Tuning a minibinder against a Hyphomonadaceae cytochrome C

The starting design is a helical minibinder of 73 residues that lies against a mostly helical face of its target, cytochrome C from Hyphomonadaceae, possibly a single domain of that protein. Every structure and every effect on binding described here is computed, and none is measured.

Target sequence: MRADLKLRRGFLALPFIAMLAACGGDGAEVDMSSLTPEQQEVKQLIDARQANFQDMGAAFKAIGDELKAGRPDSTTVKFSVDSVVRYAAQIGSWFPEGTGPASGFKTETKAAVWENPEEFEQVLSEFEAAVSGLAEANANNDAQAIAAQFQIVGGGCKSCHDKFREED

Starting design: PSEDLVRAFVAFLKMNSRYRKKYPAFHDALMASSDMSDETFERAFALLSPERQKALRADPEAAWEEFLRRLAQ

Modelled complex:
């Protein structure tokens, strides 16, 4: 237990999951009052990451619903594209060291994010480029370009999910 | 408010997870719909208590004011 708490300096690669698994004697869900301040921060970051992806997904779905309804120039599309752009710019900050499956907290994010950081950054860069294309199409009020870029962004979502999110 | 603005407000509510926590049945009903029509909003809205319905409908709340602030940005 104490050795797990003193893992690697300056790098939060501590396998918190082993420490939580070693507490099998409690036989219960993780008690927040038993967490150190550092563990509480990790859990908060993981929960915030999940909420951010849900909110970005809802914004993206709102764009798709408006396109299906024949309203590519609606306030909904403009507002929702802006929301997707803001979230996409933040994604890189949602994955600090120590917030993966080894943290001991439930997350759908695969360890591959931290094990293959160059691939993750490349896939993220491609996603950000797709979102920029959607933002440009939206700024031009170009309905055909919006629909085309919406599909490209959706493909980017799938590419990231296929590599870095646990399958159902 | 215009139909266009009402639909945008519904989308704003869908993309803010705090409404899932505060009004879970209302938020879930919004998320289940593929359209942003007044009918979708009214179905979800009817799940709120009468007092909350009145407050949200009659006067801007923090939610409507926050939405308007974000539109102005």
């Amino acid at each position: 237990m104490r050795a797990d708490l003193k893992l690697r300096r300056g790098f939060l690669a501590l396998p918190f999951i082993a420490m939580l698994a070693a507490c099998g004697g409690d036989g219960a869900e993780v008690d927040m009052s038993s967490l150190t301040p550092e563990q509480q921060e990790v859990k908060q970051l993981i929960d915030a990451r999940q909420a951010n992806f849900q909110d970005m997904g809802a914004a993206f779905k709102a764009i798709g619903d408006e396109l299906k309804a024949g309203r590519p120039d609606s306030t909904t599309v403009k507002f929702s594209v802006d929301s997707v752009v803001r979230y996409a710019a933040q994604i890189g900050s949602w994955f600090p060291e120590g917030t993966g499956p080894a943290s001991g907290f439930k997350t759908e994010t695969k360890a591959a994010v931290w094990e293959n950081p160059e691939e993750f950054e490349q896939v993220l860069s491609e996603f950000e480029a797709a979102v920029s294309g959607l933002a440009e199409a939206n700024a031009n009020n170009d309905a055909q370009a919006i629909a085309a870029q919406f599909q490209i962004v959706g493909g980017g979502c799938k590419s990231c999910h296929d590599k870095f999110r646990e399958e159902d | 408010p215009s139909e266009d603005l009402v639909r945008a407000f519904v989308a704003f509510l869908k993309m803010n997870s705090r409404y899932r926590k505060k009004y879970p049945a209302f938020h879930d009903a919004l998320m289940a719909s593929s359209d942003m029509s007044d009918e979708t909003f009214e179905r979800a809205f009817a799940l709120l208590s009468p007092e909350r319905q009145k407050a949200l409908r009659a006067d801007p709340e923090a939610a409507w004011e926050e939405f308007l602030r974000r539109l102005a940005q």

The binder's first helix runs along the site. Its Asp4 and Ala8 touch the target's Thr75, its Arg7 lies against the target's Arg71, and its Met15 rests on the target's Ala59, Phe79 and Ser80. The binder's Phe12, Phe67, Arg70 and Leu71 also gather around Phe79. From the second helix, Ser17 and Arg20 hydrogen bond to the target's Asp55 and Gln54 respectively, while Met36, in a binder loop, touches the target's Ala62.

Each trial mutates the binder and is compared with the baseline, the best design up to that point.

Trial 1. Tyr19, in the binder's second helix, has no steady contact with the target. What happens when Y19F removes its hydroxyl?

Result: Predicted affinity increases, and Y19F joins the baseline. Phe19 also stays off the target, but the pose shifts and the neighboring Arg20 gains a salt bridge with the target's Asp55. The benefit may come indirectly, through that pairing of opposite charges.

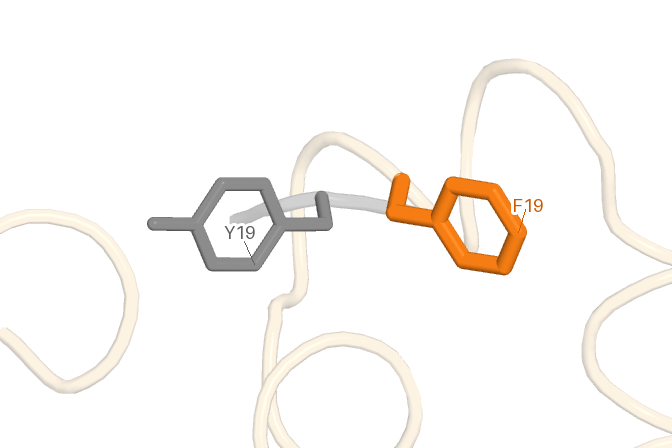
Y19F with the old binder laid onto the new pose, the old side chain gray and the new one orange; target residues, blue in these close-ups, are too distant to appear. The close-ups each come from a single predicted structure, whose polar contacts are dashed; some don't hold up in repeat predictions, and the text doesn't count them.

Trial 2. Asp38, in the binder's fourth helix, makes no lasting target contact. Does D38E, which keeps the charge and adds a methylene, matter?

Result: Computed binding goes up, and the mutation is kept. The pose shifts, though Glu38 finds no partner on the target. Glutamate generally suits helices better than aspartate, which could help, but the contacts offer no explanation.

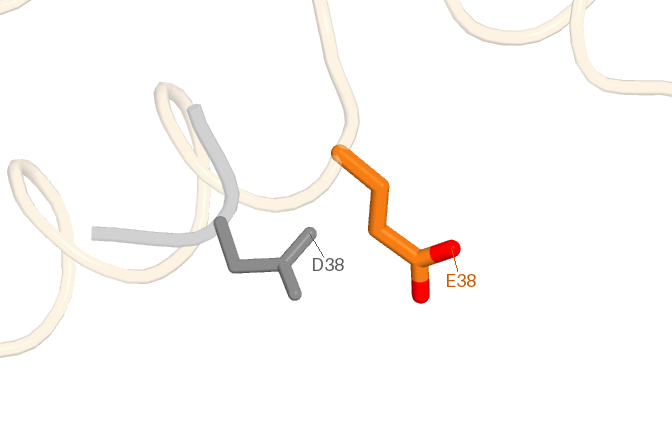
D38E with the old binder laid onto the new pose and no target residue near enough to draw.

Trial 3. The binder's Met15 rests on the target's Ala59, Phe79 and Ser80. How does M15Q, a polar replacement of similar length, fare?

Result: The variant is inferior by the score and is set aside. In a shifted pose, Gln15 lies against the target's Ala58, Ala59 and Phe79 and hydrogen bonds to its Ser80 and Ser83. Burying an amide means stripping away water, and in this setting the new bonds may not repay that cost.

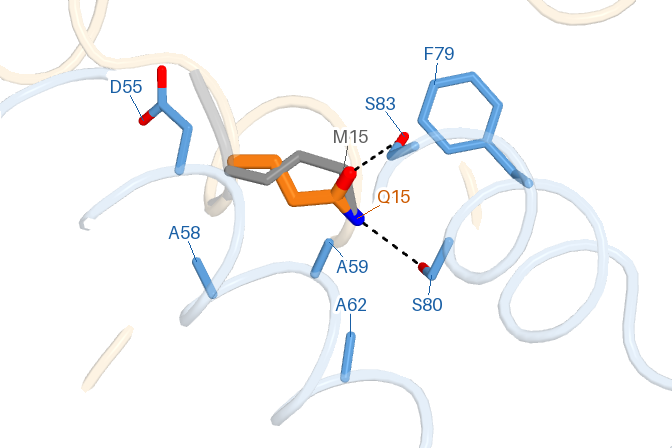
M15Q with the old binder laid onto the new pose, among target residues including Ala58, Ala59, Phe79, Ser80 and Ser83.

Trial 4. What if M15Q is combined with P60E? Met15 touches the target's Ala59, Phe79 and Ser80, while Pro60, in the binder's fifth helix, has no steady target contact.

Result: Predicted affinity increases greatly, and both mutations enter the baseline. Gln15 makes the same contacts as in trial 3, and Glu60 stays off the target. The pose shifts, and the binder's Arg70 gains a hydrogen bond to the target's Ser83.

Comparison with trial 3 shows that P60E makes the difference when Gln15 is present, perhaps by letting the fifth helix settle so that Arg70 reaches Ser83. P60E is not tested alone, so whether it needs Gln15 is unknown.

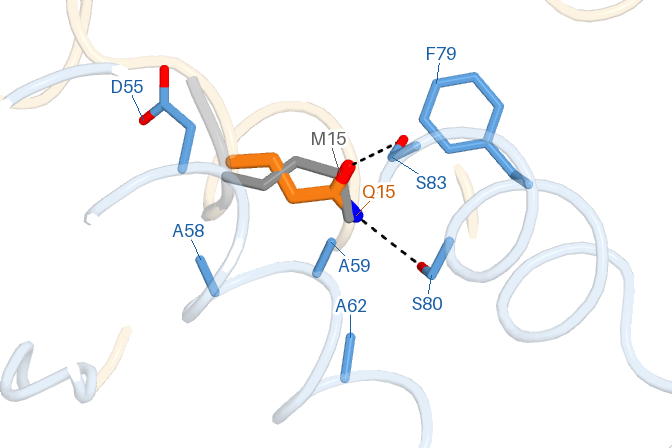
M15Q with the old binder laid onto the new pose, beside target residues including Ala58, Ala59, Phe79, Ser80 and Ser83.

Trial 5. Arg7, in the binder's first helix, lies against the target's Arg71, bringing like charges close together. What does reversing its charge with R7E do?

Result: Computed binding goes down sharply, so Arg7 stays. The binder adopts a different pose, where Glu7 only grazes the target's Thr76 and forms no salt bridge with Arg71. Arginines can stack their flat guanidinium groups despite their charge, and such packing may matter more here than the repulsion.

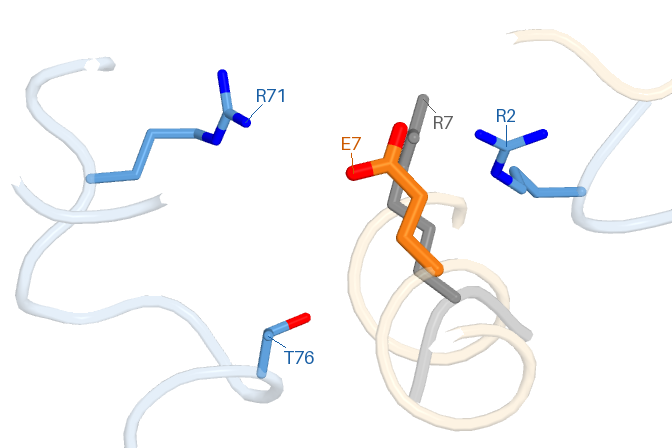
R7E with the target's Arg2, Arg71 and Thr76.

Trial 6. What follows from a neutral residue at the same spot, R7Q, together with F9I? Arg7 touches the target's Arg71, and Phe9, on the same binder helix, has no steady target contact.

Result: By the model, this variant is far less likely to bind, and it is dropped. No reliable pose emerges, so there are no new contacts to read. Either mutation could be responsible, although the outcome fits trial 5 in suggesting that the long arginine side chain helps seat the binder.

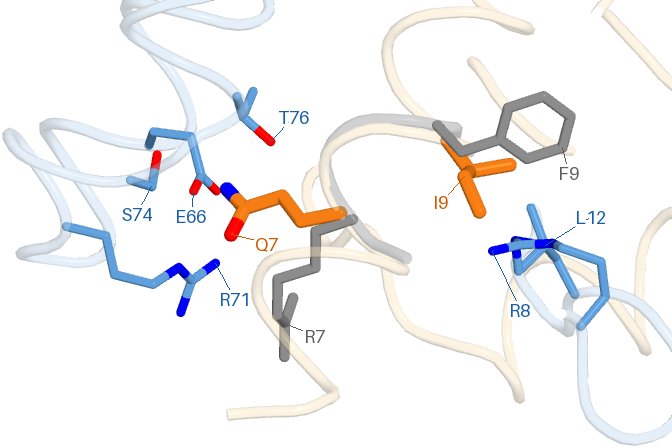
R7Q and F9I with the variant laid onto the earlier design's pose, near target residues including Arg71, Ser74 and Thr76.

Trial 7. His27 and Thr40, in the binder's third and fourth helices, both lack steady target contacts. What is the effect of H27I with T40S?

Result: A large decrease in predicted affinity rules out the pair. Neither new residue engages the target, but the pose shifts. The binder's Arg20 loses its hydrogen bond to the target's Gln54, and the binder's Ser34 and Met36 part from the target's Asp65 and Glu66, which they touch in the baseline. Altered packing inside the binder is a plausible cause, with no way to assign it to one mutation.

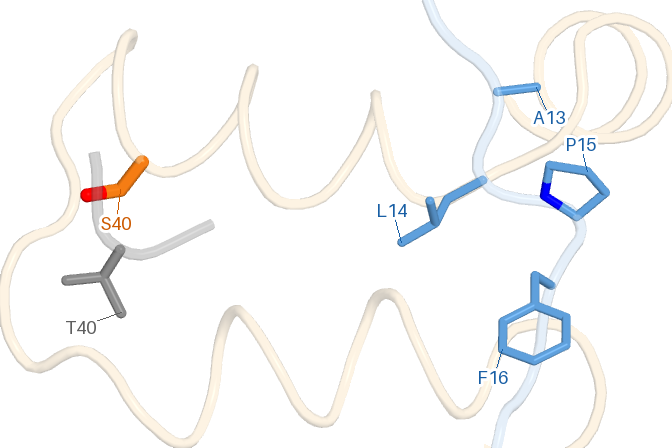
T40S with the target's Ala13, Leu14, Pro15 and Phe16.

Trial 8. Ser33 sits in a binder loop with no lasting hold on the target. How does the larger, hydrophobic side chain of S33L perform?

Result: It is far inferior by the score and is not kept. Leu33 just brushes the target's Lys6, and in the shifted pose the binder's Phe9 and Leu71 pick up the target's Leu7 and Thr75. However, the binder's Arg20 leaves the target's Gln54, and its Ser34 leaves Asp65. The new packing seems a poor exchange for those contacts.

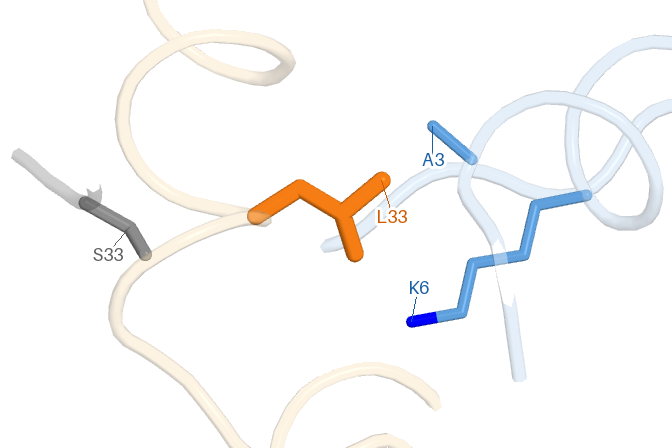
S33L with the old binder laid onto the new pose, near the target's Ala3 and Lys6.

Trial 9. Glu61, in the binder's fifth helix, has no steady partner on the target. What comes of the charge reversal E61R?

Result: Computed binding goes down, and Glu61 remains. The pose shifts and Arg61 finds no steady partner either, so the contacts leave the loss unexplained. One possibility is that a positive charge is less welcome near the start of a helix, where acidic residues tend to stabilize it.

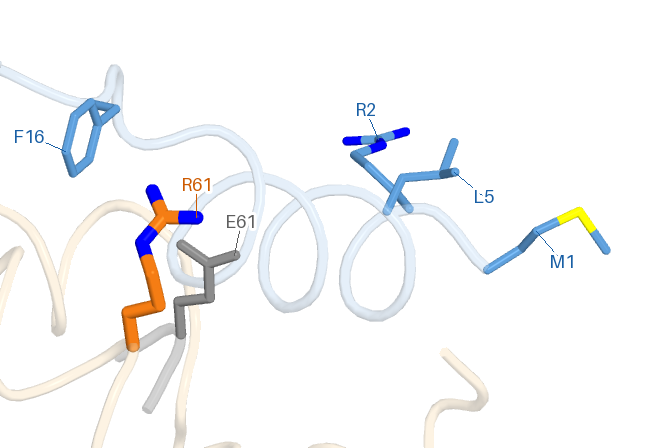
E61R with the target's Met1, Arg2, Leu5 and Phe16.

Trial 10. Asp28, in the binder's third helix, makes no steady target contact. What happens when D28Y puts an aromatic ring there?

Result: The design becomes much less likely to bind, by the model, and the baseline stands. Tyr28 does not settle on the target. As the pose shifts, the binder's Leu71 gains the target's Thr75, but Arg20 and Ser34 lose the target's Gln54 and Asp65. These are the same losses as in trial 8, which suggests that this part of the interface is easily disturbed.

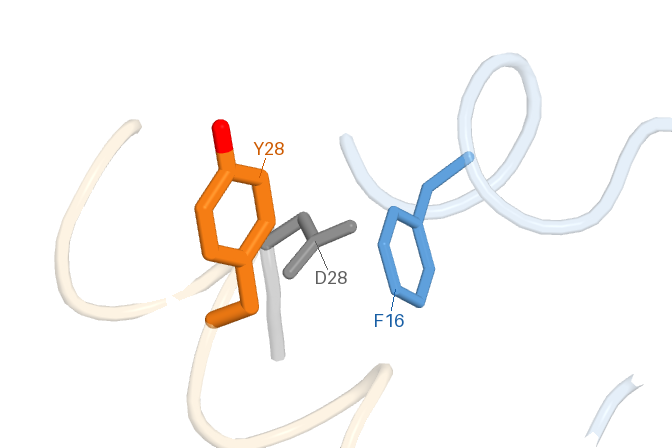
D28Y with the old binder laid onto the new pose, near the target's Phe16.

Trial 11. In the baseline, the binder's loop residue Met36 nestles against the target's Ala62, Glu66 and Thr76. How does M36F compare?

Result: Predicted affinity decreases, so methionine is retained. Phe36 holds no steady target contact in the shifted pose, although the binder's Ala8 gains packing against the target's Thr76. A flexible, unbranched side chain probably fits this patch better than a rigid ring.

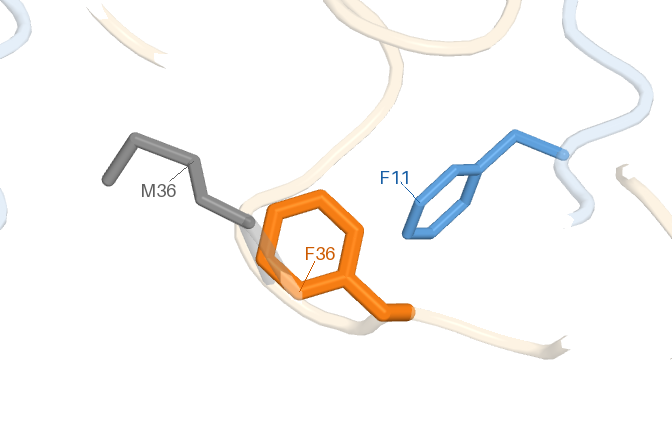
M36F with the old binder laid onto the new pose, near the target's Phe11.

Trial 12. The binder's Asp28 is still without a steady target contact. What does D28F, a ring lacking tyrosine's hydroxyl, do there?

Result: Computed binding falls steeply, and the mutation is discarded. Phe28 reaches the target's Met19, outside the main site, while the pose shifts and Arg20 and Ser34 again lose the target's Gln54 and Asp65. Since both rings cost the same contacts, the likely trouble is their bulk or the loss of aspartate's charge.

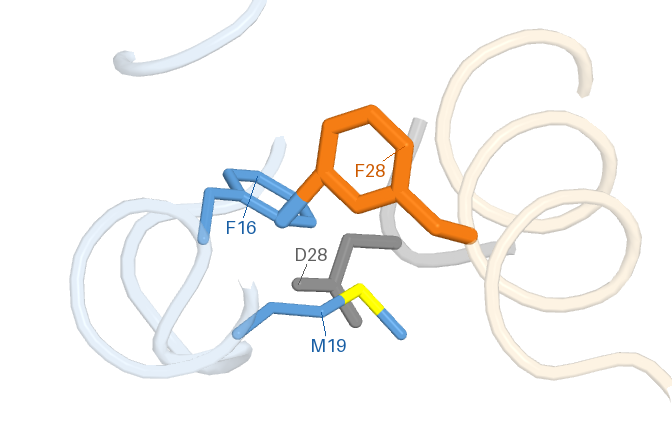
D28F with the old binder laid onto the new pose, beside the target's Phe16 and Met19.

Trial 13. Glu42, in the binder's fourth helix, has no lasting target contact. Does shortening it with E42S change anything?

Result: The variant is inferior by the score, and Glu42 stays. Ser42 makes no steady contact, and the pose shifts. The binder's Ala8 gains packing on the target's Thr76, but Met36 comes away from the target's Ala62, Glu66 and Thr76. Serine may weaken the helix that follows the Met36 loop, costing the same packing as in trial 11.

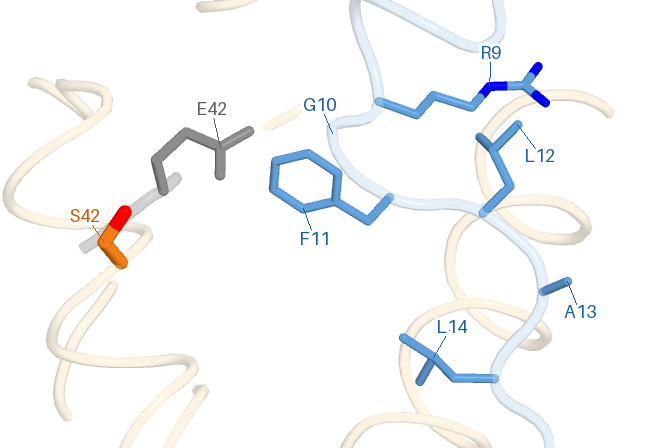
E42S with the target's stretch from Arg9 to Leu14.

Trial 14. Ser49 lies in a binder loop and has no steady target contact. What is the effect of S49P?

Result: By the model, the design is more likely to bind, and S49P is carried forward. The pose shifts without Pro49 engaging the target. Proline restricts the backbone and may steady the loop, though the contacts do not reveal a cause.

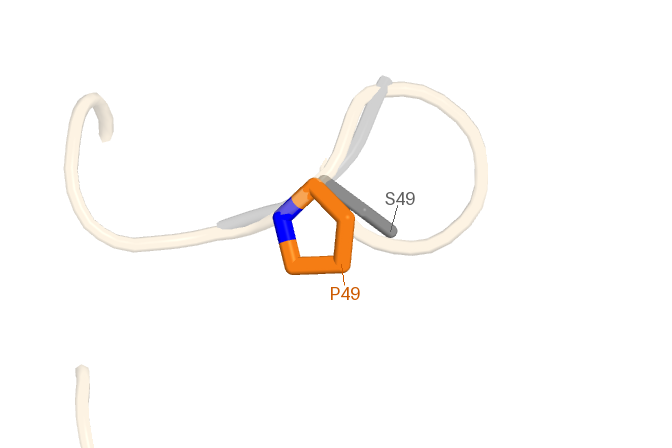
S49P with the old binder laid onto the new pose and no target residue within drawing range.

Trial 15. The binder's Glu38, introduced in trial 2, holds no steady target contact. What happens with the hydrophobic replacement E38L?

Result: Predicted affinity is essentially unchanged, and the baseline keeps Glu38. The pose shifts, and Leu38 also stays off the target. Leucine and glutamate both favor helices more than aspartate does, so helix preference may count for more than charge at this position.

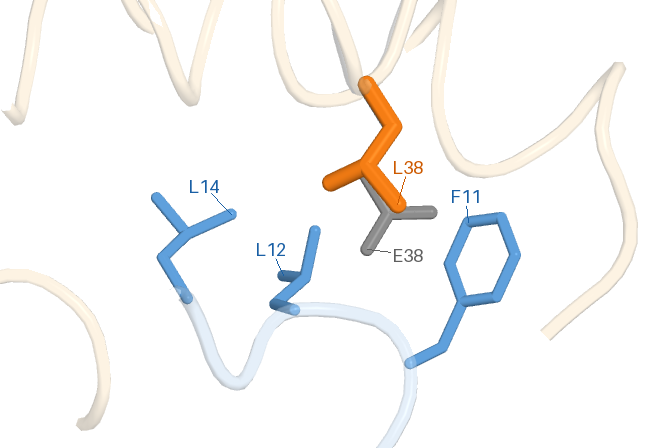
E38L with the old binder laid onto the new pose, near the target's Phe11, Leu12 and Leu14.

The best design overall comes from trial 14 and carries M15Q, Y19F, D38E, S49P and P60E. It is far superior to the start by the score, and its interface is predicted with confidence.

Final design: PSEDLVRAFVAFLKQNSRFRKKYPAFHDALMASSDMSEETFERAFALLPPERQKALRADEEAAWEEFLRRLAQ

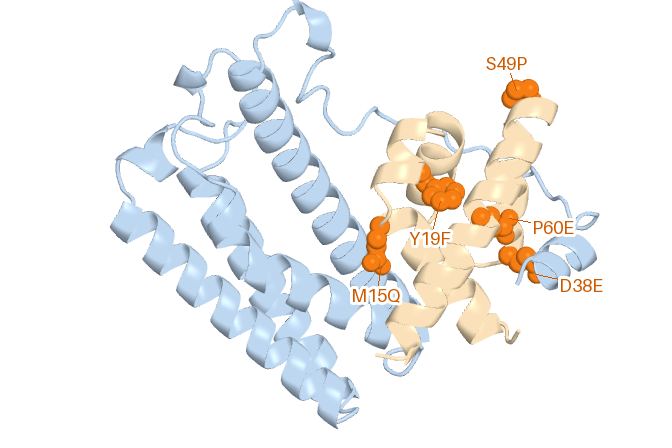
The whole final complex, with the target pale blue, the binder pale orange and the side chains that differ from the start as orange spheres.

The predictions favor a binder that surrounds the target's Phe79 with hydrophobic side chains, here Phe12, Phe67 and Leu71, while Asp4, Ala8 and Ala11 lie along the target's Thr75 and Thr76. The target's Ser80 and Ser83 accept polar partners, Gln15 at both and Arg70 at Ser83, although glutamine comes out ahead only alongside Glu60.

Elsewhere on the binder, the predictions favor arginine at position 7 against the target's Arg71, and arginine at 20 to engage its Gln54 and Asp55. They also favor flexible methionine at 36, on the target's Ala62, Glu66 and Thr76, with Ser34 resting on its Asp65. Off the interface, Phe19, Pro49 and either glutamate or leucine at 38 do well.

The changes to avoid, by these predictions, are reversing the charge at binder position 7 or 61, placing aromatic rings at 28 or 36, and putting leucine at 33 or serine at 42. Even a residue that never touches the target deserves care, because changing it can pull Arg20, Ser34 or Met36 away from their partners.